Student: How does a nanobody grip a site that mixes aromatic rings with arginines and asparagines? The target is a ClbS/DfsB family four-helix bundle protein from an unclassified Burkholderia.

Target sequence: MAIPQTRQELLDAIRTTYEKLAADLAGVPPERAREATLEGHARGTRMSAADLVAYLIGWNQLVLKWCDASAHGRPVDFPDTGYKWNELGRLAQKFYADHAHDDYPGLLHRFADVHARIVSLVERETDESLYGARWYEKYTLGRMIQFNTSSPYANARARLRKWKKAHGIT

Starting nanobody: QVQLVESGGGLVQAGGSLRLSCVVSGSIDELITMGWYRQAPGKQRELVAAITDFGSTKYVDSVKGRFTISKDNAKKTVYLQMNSLKPEDTADYFCNLSFLYDLPNSVWGQGTQVTVSS

In silico complex, binder last:
């Protein structure tokens, strides 16, 4: 998939990758959603389909947090307060833990809600605000949003499809 | 189709210096972490140093202050500057590329031997 370079391309990528992933997530029986048989985001760990959803919610919420802080002139703690970029395995475990007690249908609803907030965020931006200047390090705002939305949505779908095939879920 | 090619290994006396290089071929559109690992005979492969696309670094305690990891994005190259080398640094050194958001997914180089004589 081509890297988005406009607001509309970013919206299309986010919506399309979400829609495909959400359809595949809906096909997971809730009673199997907590089976920790997917390869986790930290080396040597395992996760469940529910953990995968929690991970995506976590990153989408961080994008919203970053943009809120930036819009109000506050410092942004990247990737999150108390975490460094070389600690993303720890951060993934935090995301799993944040939702460890959520039932799967409720978790899918939360994912839909945060996704809608991401779409609204991008809809309020312009080509210039998303792509006209570096926002963090060498990356534009649009690129940082894409790294944490459409790209991980596509990756999650690939992981989920591999897991479904290995475990007889159609 | 991402490939890693290491160079810069060799024989050096204790106290000496070497610089390892790892050239990345192919296109990468994801955020990554580049690292150097080493494996001495009869031991498990261990992390030596790593650097993320955002510049965060990590070192194993035994090399802190002696080794420096760095990158040149234009040359698609990651370096390991090894100073004050000790005989216990003798090992095969491997370049690793992992995906920042998918750490188990990684690519390895073929390795380069570093031998430190006393």
């Amino acid at each position: 998939m081509a890297i988005p370079q406009t607001r509309q391309e970013l919206l299309d990528a986010i919506r399309t990758t979400y829609e495909k992933l959400a359809a595949d997530l809906a096909g997971v029986p809730p009673e199997r959603a907590r089976e920790a048989t997917l390869e986790g985001h930290a080396r040597g760990t395992r996760m469940s389909a529910a953990d995968l959803v929690a991970y995506l919610i976590g990153w989408n919420q961080l994008v919203l947090k970053w943009c809120d802080a930036s819009a109000h002139g506050r410092p942004v703690d990247f990737p999150d307060t108390g975490y460094k970029w070389n600690e993303l395995g720890r951060l993934a475990q935090k995301f799993y833990a944040d939702h460890a007690h959520d039932d799967y249908p409720g978790l899918l609803h939360r994912f839909a809600d945060v996704h809608a907030r991401i779409v609204s965020l991008v809809e309020r931006e312009t080509d210039e605000s998303l792509y006209g200047a570096r926002w963090y390090e060498k990356y534009t705002l649009g690129r940082m949003i894409q790294f944490n939305t459409s790209s991980p949505y596509a990756n999650a779908r690939a992981r989920l499809r591999k897991w479904k095939k290995a475990h007889g879920i159609t | 189709q991402v490939q890693l090619v290491e160079s810069g290994g060799g024989l050096v006396q204790a106290g000496g210096s070497l610089r390892l290089s790892c050239v990345v071929s192919g296109s990468i559109d994801e955020l990554i972490t580049m690292g150097w690992y080493r494996q001495a005979p009869g031991k498990q492969r261990e992390l030596v140093a790593a650097i993320t696309d955002f510049g965060s670094t990590k070192y194993v305690d035994s090399v802190k202050g002696r080794f420096t990891i760095s990158k040149d994005n234009a040359k698609k190259t990651v370096y390991l500057q090894m100073n004050s080398l000790k005989p216990e640094d003798t090992a095969d050194y491997f370049c690793n590329l992992s995906f920042l958001y998918d750490l188990p997914n990684s690519v390895w180089g073929q390795g380069t031997q570093v031998t430190v004589s006393s």

Tutor: It has to cover greasy surface while giving polar groups partners to replace the water they lose. All structures and binding effects here are computed, not measured. Numbering runs sequentially along each chain, and residues are the binder's unless marked as the target's.

Student: What do E30D, L103E and N105L together do to affinity?

Tutor: They raise predicted affinity greatly and are carried forward. In CDR3, L103 offers only a backbone hydrogen bond to target R43. E103 keeps it, bonds to the backbone of target H41 and R43, and rests against that loop. D30 gains only glancing contacts and L105 nothing steady, so E103 plausibly helps, though its share isn't isolated.

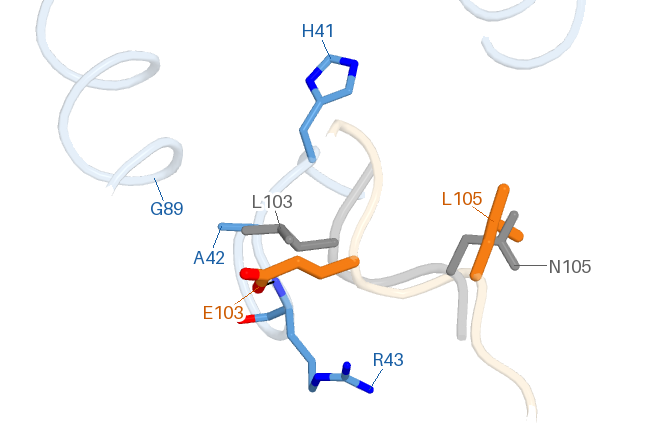
L103E and N105L near target H41, A42 and R43, with old side chains gray, new ones orange and the target blue. The close-ups each come from a single predicted structure, whose polar contacts are dashed; the text counts only contacts that most of the models share.

Student: Evaluate D53V with E103Y: better, worse or equivalent?

Tutor: A far worse predicted binder, with no reliable placement. D53 only grazes target Y139, whereas E103 holds the target's H41 to R43 loop, where a bulky ring may fit poorly.

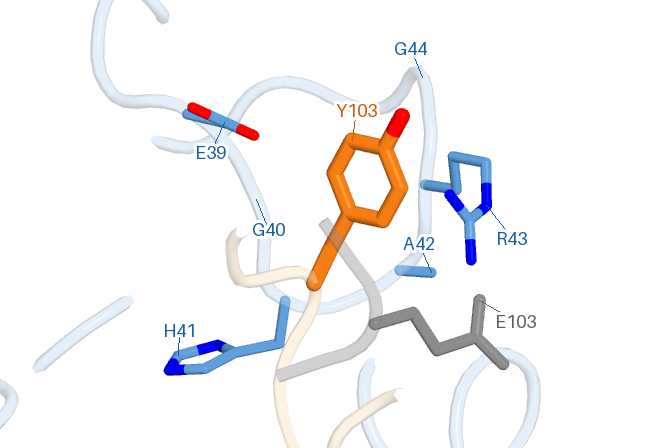
E103Y laid onto the earlier pose, near target H41, A42 and R43.

Student: Is the S98T, L100I, S106K variant worse than the best design so far?

Tutor: Yes, far worse in prediction, and its position is uncertain. L100 lies against target W85 and L88, which isoleucine's branching may disturb. Both serines skim target R43, which might repel a lysine.

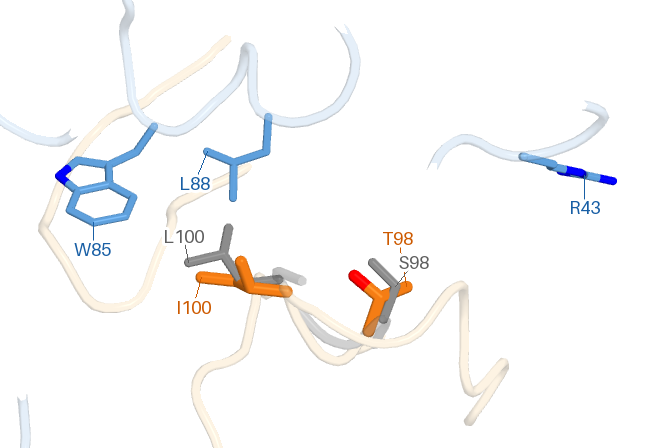
L100I and S98T near target R43, W85 and L88.

Student: What do L31V and T52W do to affinity?

Tutor: They sharply reduce expected affinity, leaving no trustworthy pose. Valine may fall short of target Y139 and F147, which L31 reaches, while tryptophan may crowd T52's spot against target W85 and N86.

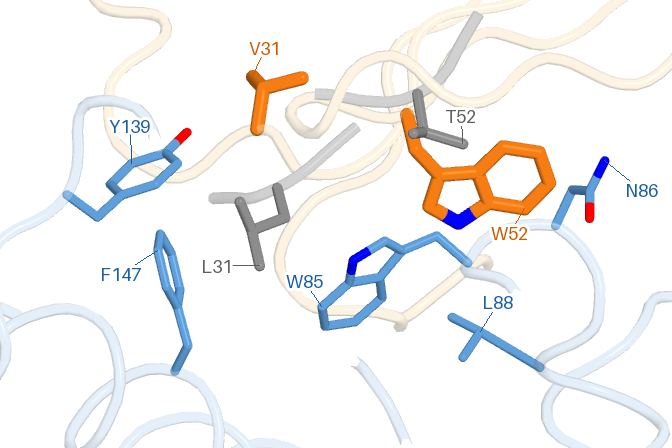
T52W and L31V near target W85, N86, Y139 and F147.

Student: How do D30Q, S56K and E103D rate?

Tutor: Worse, as modelled, and the pose changes. Q30 now meets target W85, N86 and L88, but K56 leaves target N86, and D103 loses glutamate's hold on the target's H41 to R43 loop.

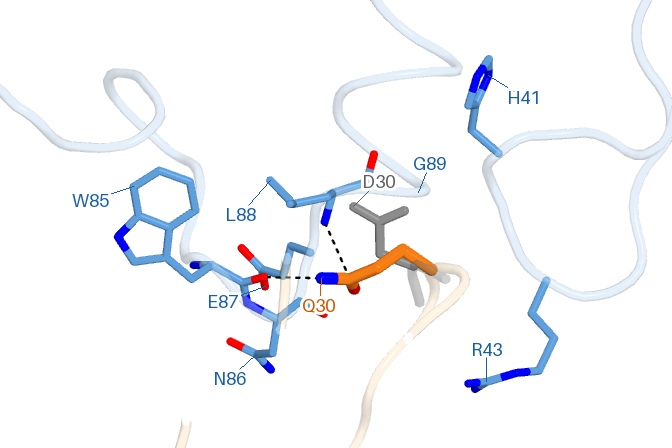
D30Q near target W85, N86 and L88, with the old binder laid onto the new pose.

Student: Is D29E with F54N worse?

Tutor: Yes, predicted binding is far worse, with no dependable pose. D29 touches target I3 and R143. In CDR2, F54 nestles among target W85, Y136, E137, Y139 and M144, a largely hydrophobic patch that a small amide probably cannot cover.

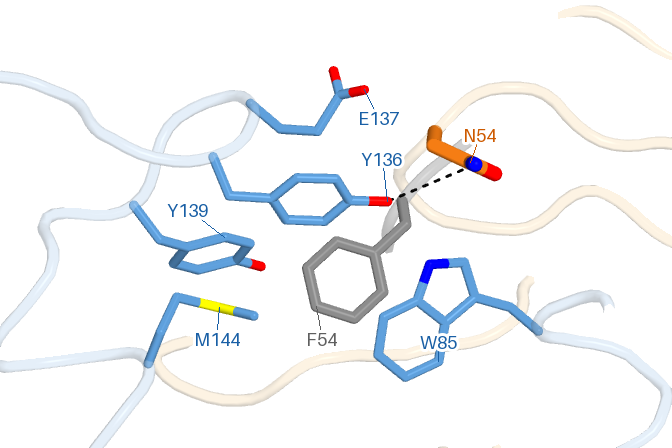
F54N near target W85, Y136, Y139 and M144.

Student: How do D29Y, S56G and T57I affect affinity?

Tutor: They reduce computed affinity. Y29 spreads over the target's first three residues, and its backbone bond moves from target R143 to Q146. Positions 56 and 57 both let go of target N86, which may outweigh the gains.

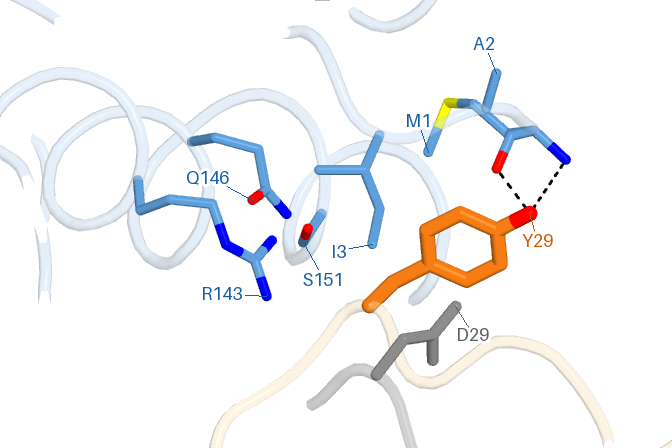
D29Y near target M1, A2, I3, R143 and Q146.

Student: Evaluate T52N with Y101Q.

Tutor: A better predicted binder, so both swaps stay. N52 replaces threonine's packing with a hydrogen bond to the backbone of target W85. Q101 gives up tyrosine's contacts with target W85, L88 and F147, but still touches target W59 and bonds to target N148, while its backbone bonds to target Y55. Neutral amides seem to suit these polar partners. Elsewhere, D30 gains a bond to target N155.

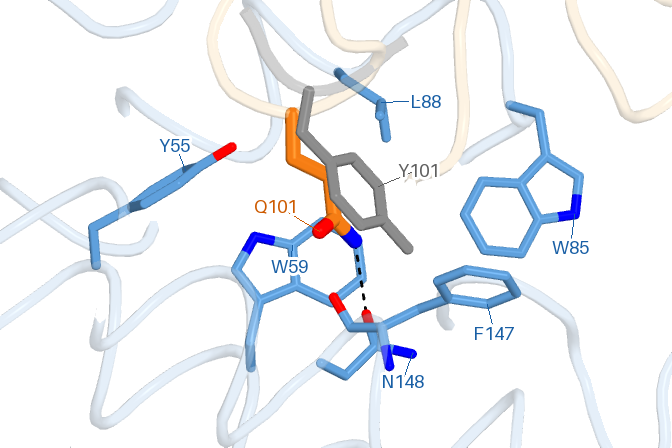
Y101Q near target Y55, W59, F147 and N148.

Student: Is the D29S, L31A, F54W variant worse than that design?

Tutor: Yes, far worse by prediction, and it cannot be placed reliably. Serine lacks the charge for D29's salt bridge to target R143, alanine offers target Y139 and F147 less surface, and tryptophan may overfill F54's patch.

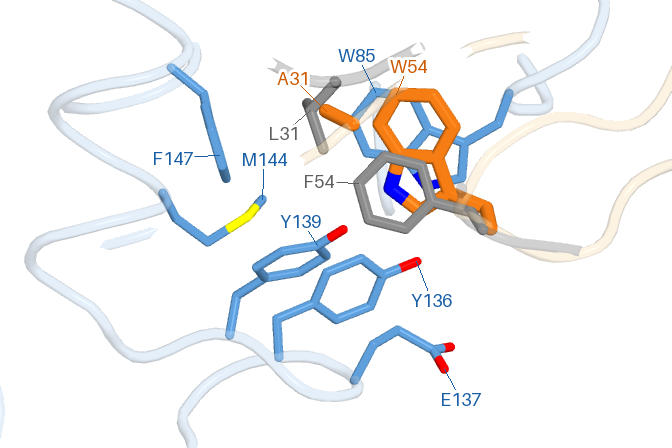
F54W and L31A laid onto the earlier pose, near target W85, Y139 and F147.

Student: What do G55D, S98A, F99L and P104S do to affinity?

Tutor: They raise predicted affinity, and all four are kept. S104 retains proline's contact with target E39 and adds a hydrogen bond to target R159. D55, A98 and L99 touch little or nothing, but framework Y37 now meets target R43 and L105 meets target R159, suggesting that CDR3 settles differently.

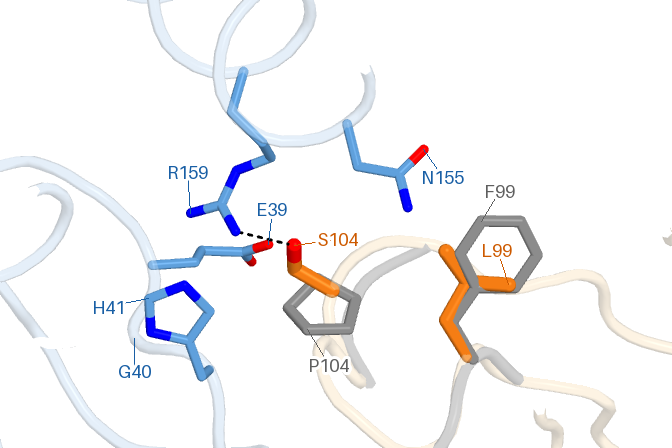
P104S and F99L near target E39, N155 and R159.

Student: Are K58R, L99Y, L100F and D102E together better, worse or equivalent?

Tutor: Far worse, as computed. Local contacts don't explain it: F100 still meets target W85 and L88, and E102 keeps the salt bridge to target R159. Further away, D29 and D30 lose their bonds to target Q146 and N155, which may contribute.

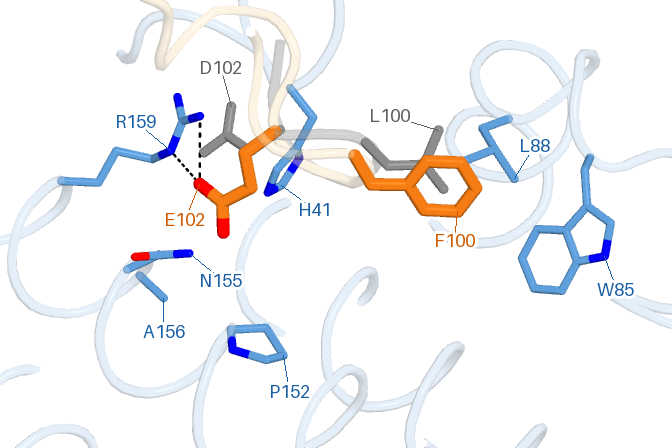
D102E and L100F near target H41, W85, L88 and R159.

Student: Is N52V with Q101D worse than the best design so far?

Tutor: Yes, expected binding is far worse, and the pose is unresolved. Valine's side chain cannot hydrogen-bond to the backbone of target W85, and aspartate would put a shorter, charged group beside target W59, where shedding water is probably costly.

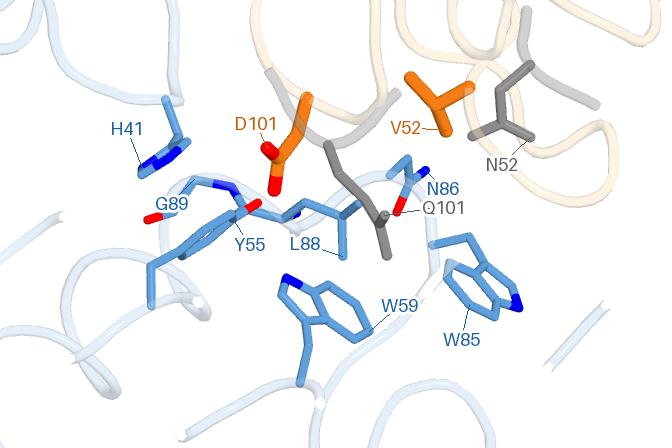
Q101D and N52V laid onto the earlier pose, near target Y55, W59 and W85.

Student: What happens to affinity with L31F, D53L, T57I and L105I?

Tutor: Modelled affinity drops steeply. F31 trades target Y139 for target W85, L53 settles against that tyrosine, and I105 loses target R159. I57 keeps its backbone bond, but D29 and D30 again lose those to target Q146 and N155, perhaps because CDR1 shifts.

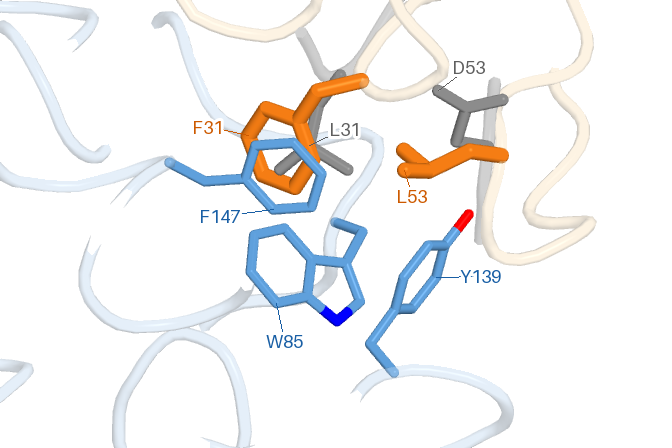
L31F and D53L near target W85, Y139 and F147.

Student: Evaluate F54N with S106T.

Tutor: A far worse predicted binder. Of phenylalanine's whole patch, N54 reaches only target W85. Position 106 merely brushes target R43 either way, so the missing ring is the likelier cause.

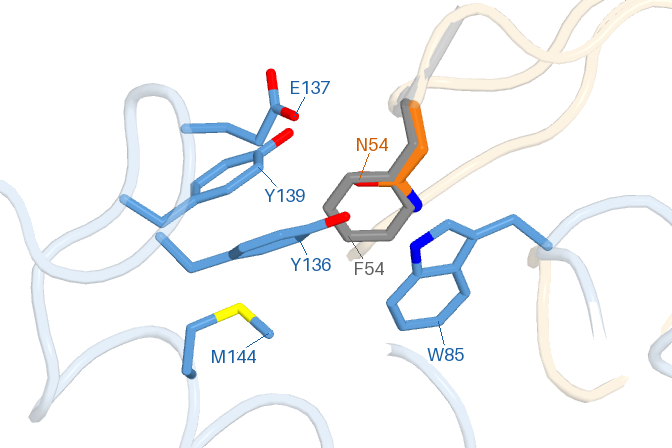
F54N beside target W85, Y136, E137, Y139 and M144.

Student: Is the D30Y, F54D, S56G, L100F variant worse?

Tutor: Yes, far worse in prediction, with no credible pose to inspect. It replaces D30, which bonds to target N155, alters two neighbours of target W85 at 56 and 100, and offers F54's greasy patch a probably unwelcome charge.

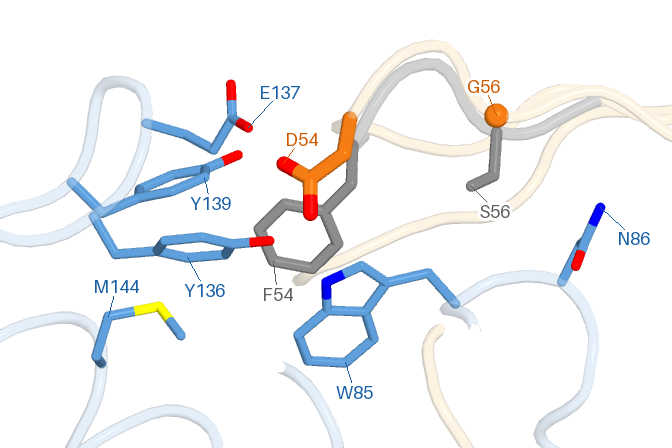
F54D and S56G laid onto the earlier pose, near target W85, N86 and Y139.

Student: What do F54Y, S56R and D102G do to affinity?

Tutor: They greatly reduce predicted affinity. Y54 preserves most of the ring's contacts, but R56 loses target W85, and G102 forfeits the salt bridge to target R159. K71 also sits near the like-charged target K138, so poorer charge pairing may matter.

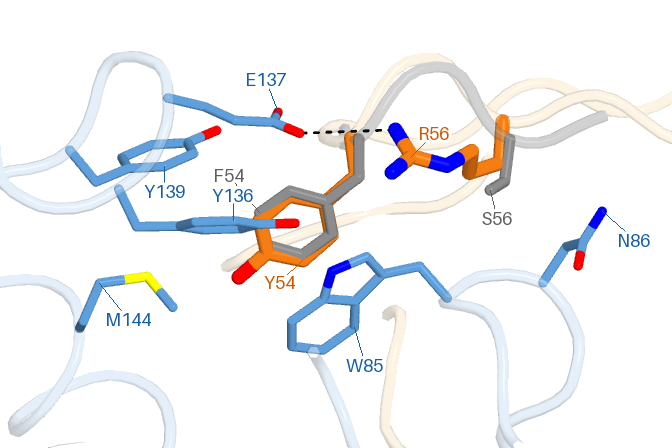
F54Y and S56R near target W85, N86, Y136 and Y139.

Student: How do Q101L, E103W and S106Y compare?

Tutor: Worse, as modelled. L101 still touches target W59 but loses the hydrogen bond to target N148. W103 leans on target R43 without glutamate's bonds to that loop, and Y106 finds no lasting partner. Packing apparently doesn't repay the lost bonds.

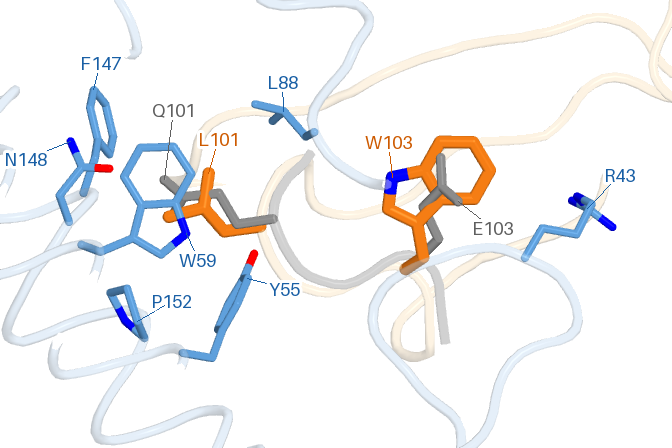
Q101L and E103W near target R43, W59 and N148.

Student: Which design comes out best overall?

Tutor: The one combining E30D, T52N, G55D, S98A, F99L, Y101Q, L103E, P104S and N105L. It is predicted to bind far better than the start, with a confidently modelled interface.

Final sequence: QVQLVESGGGLVQAGGSLRLSCVVSGSIDDLITMGWYRQAPGKQRELVAAINDFDSTKYVDSVKGRFTISKDNAKKTVYLQMNSLKPEDTADYFCNLALLQDESLSVWGQGTQVTVSS

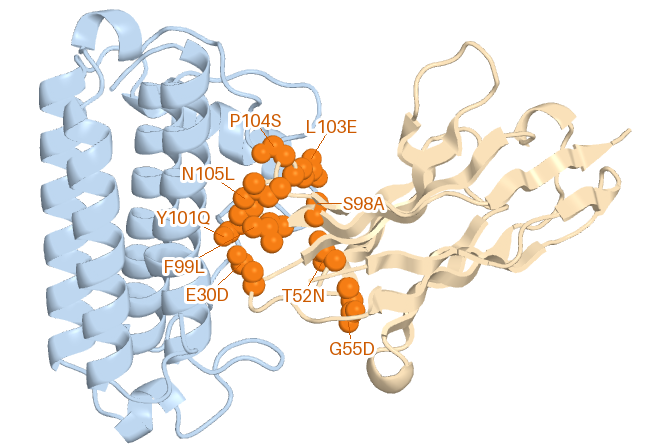
The final complex, with the target pale blue, the binder pale orange and side chains that differ from the start as orange spheres.

Student: So what does this target want from a binder?

Tutor: The predictions favor well-fitted hydrophobic side chains: F54 in the target's aromatic patch, L31 against target Y139 and F147, and L100 against target W85 and L88. Beside them, they favor neutral amides, with N52 bonding to the backbone of target W85 and Q101 to target N148.

Acids and a small hydroxyl serve the other polar groups. D29 pairs with target R143, D30 with target N155, D102 and S104 with target R159, and E103 with the target's H41 to R43 backbone.

The predictions disfavor small polar residues at 54, aromatics at 103, resizing 31, and losing the hydrogen bonds or salt bridge at 52, 101 and 102. Every variant combines several swaps, so each single-position preference remains an inference.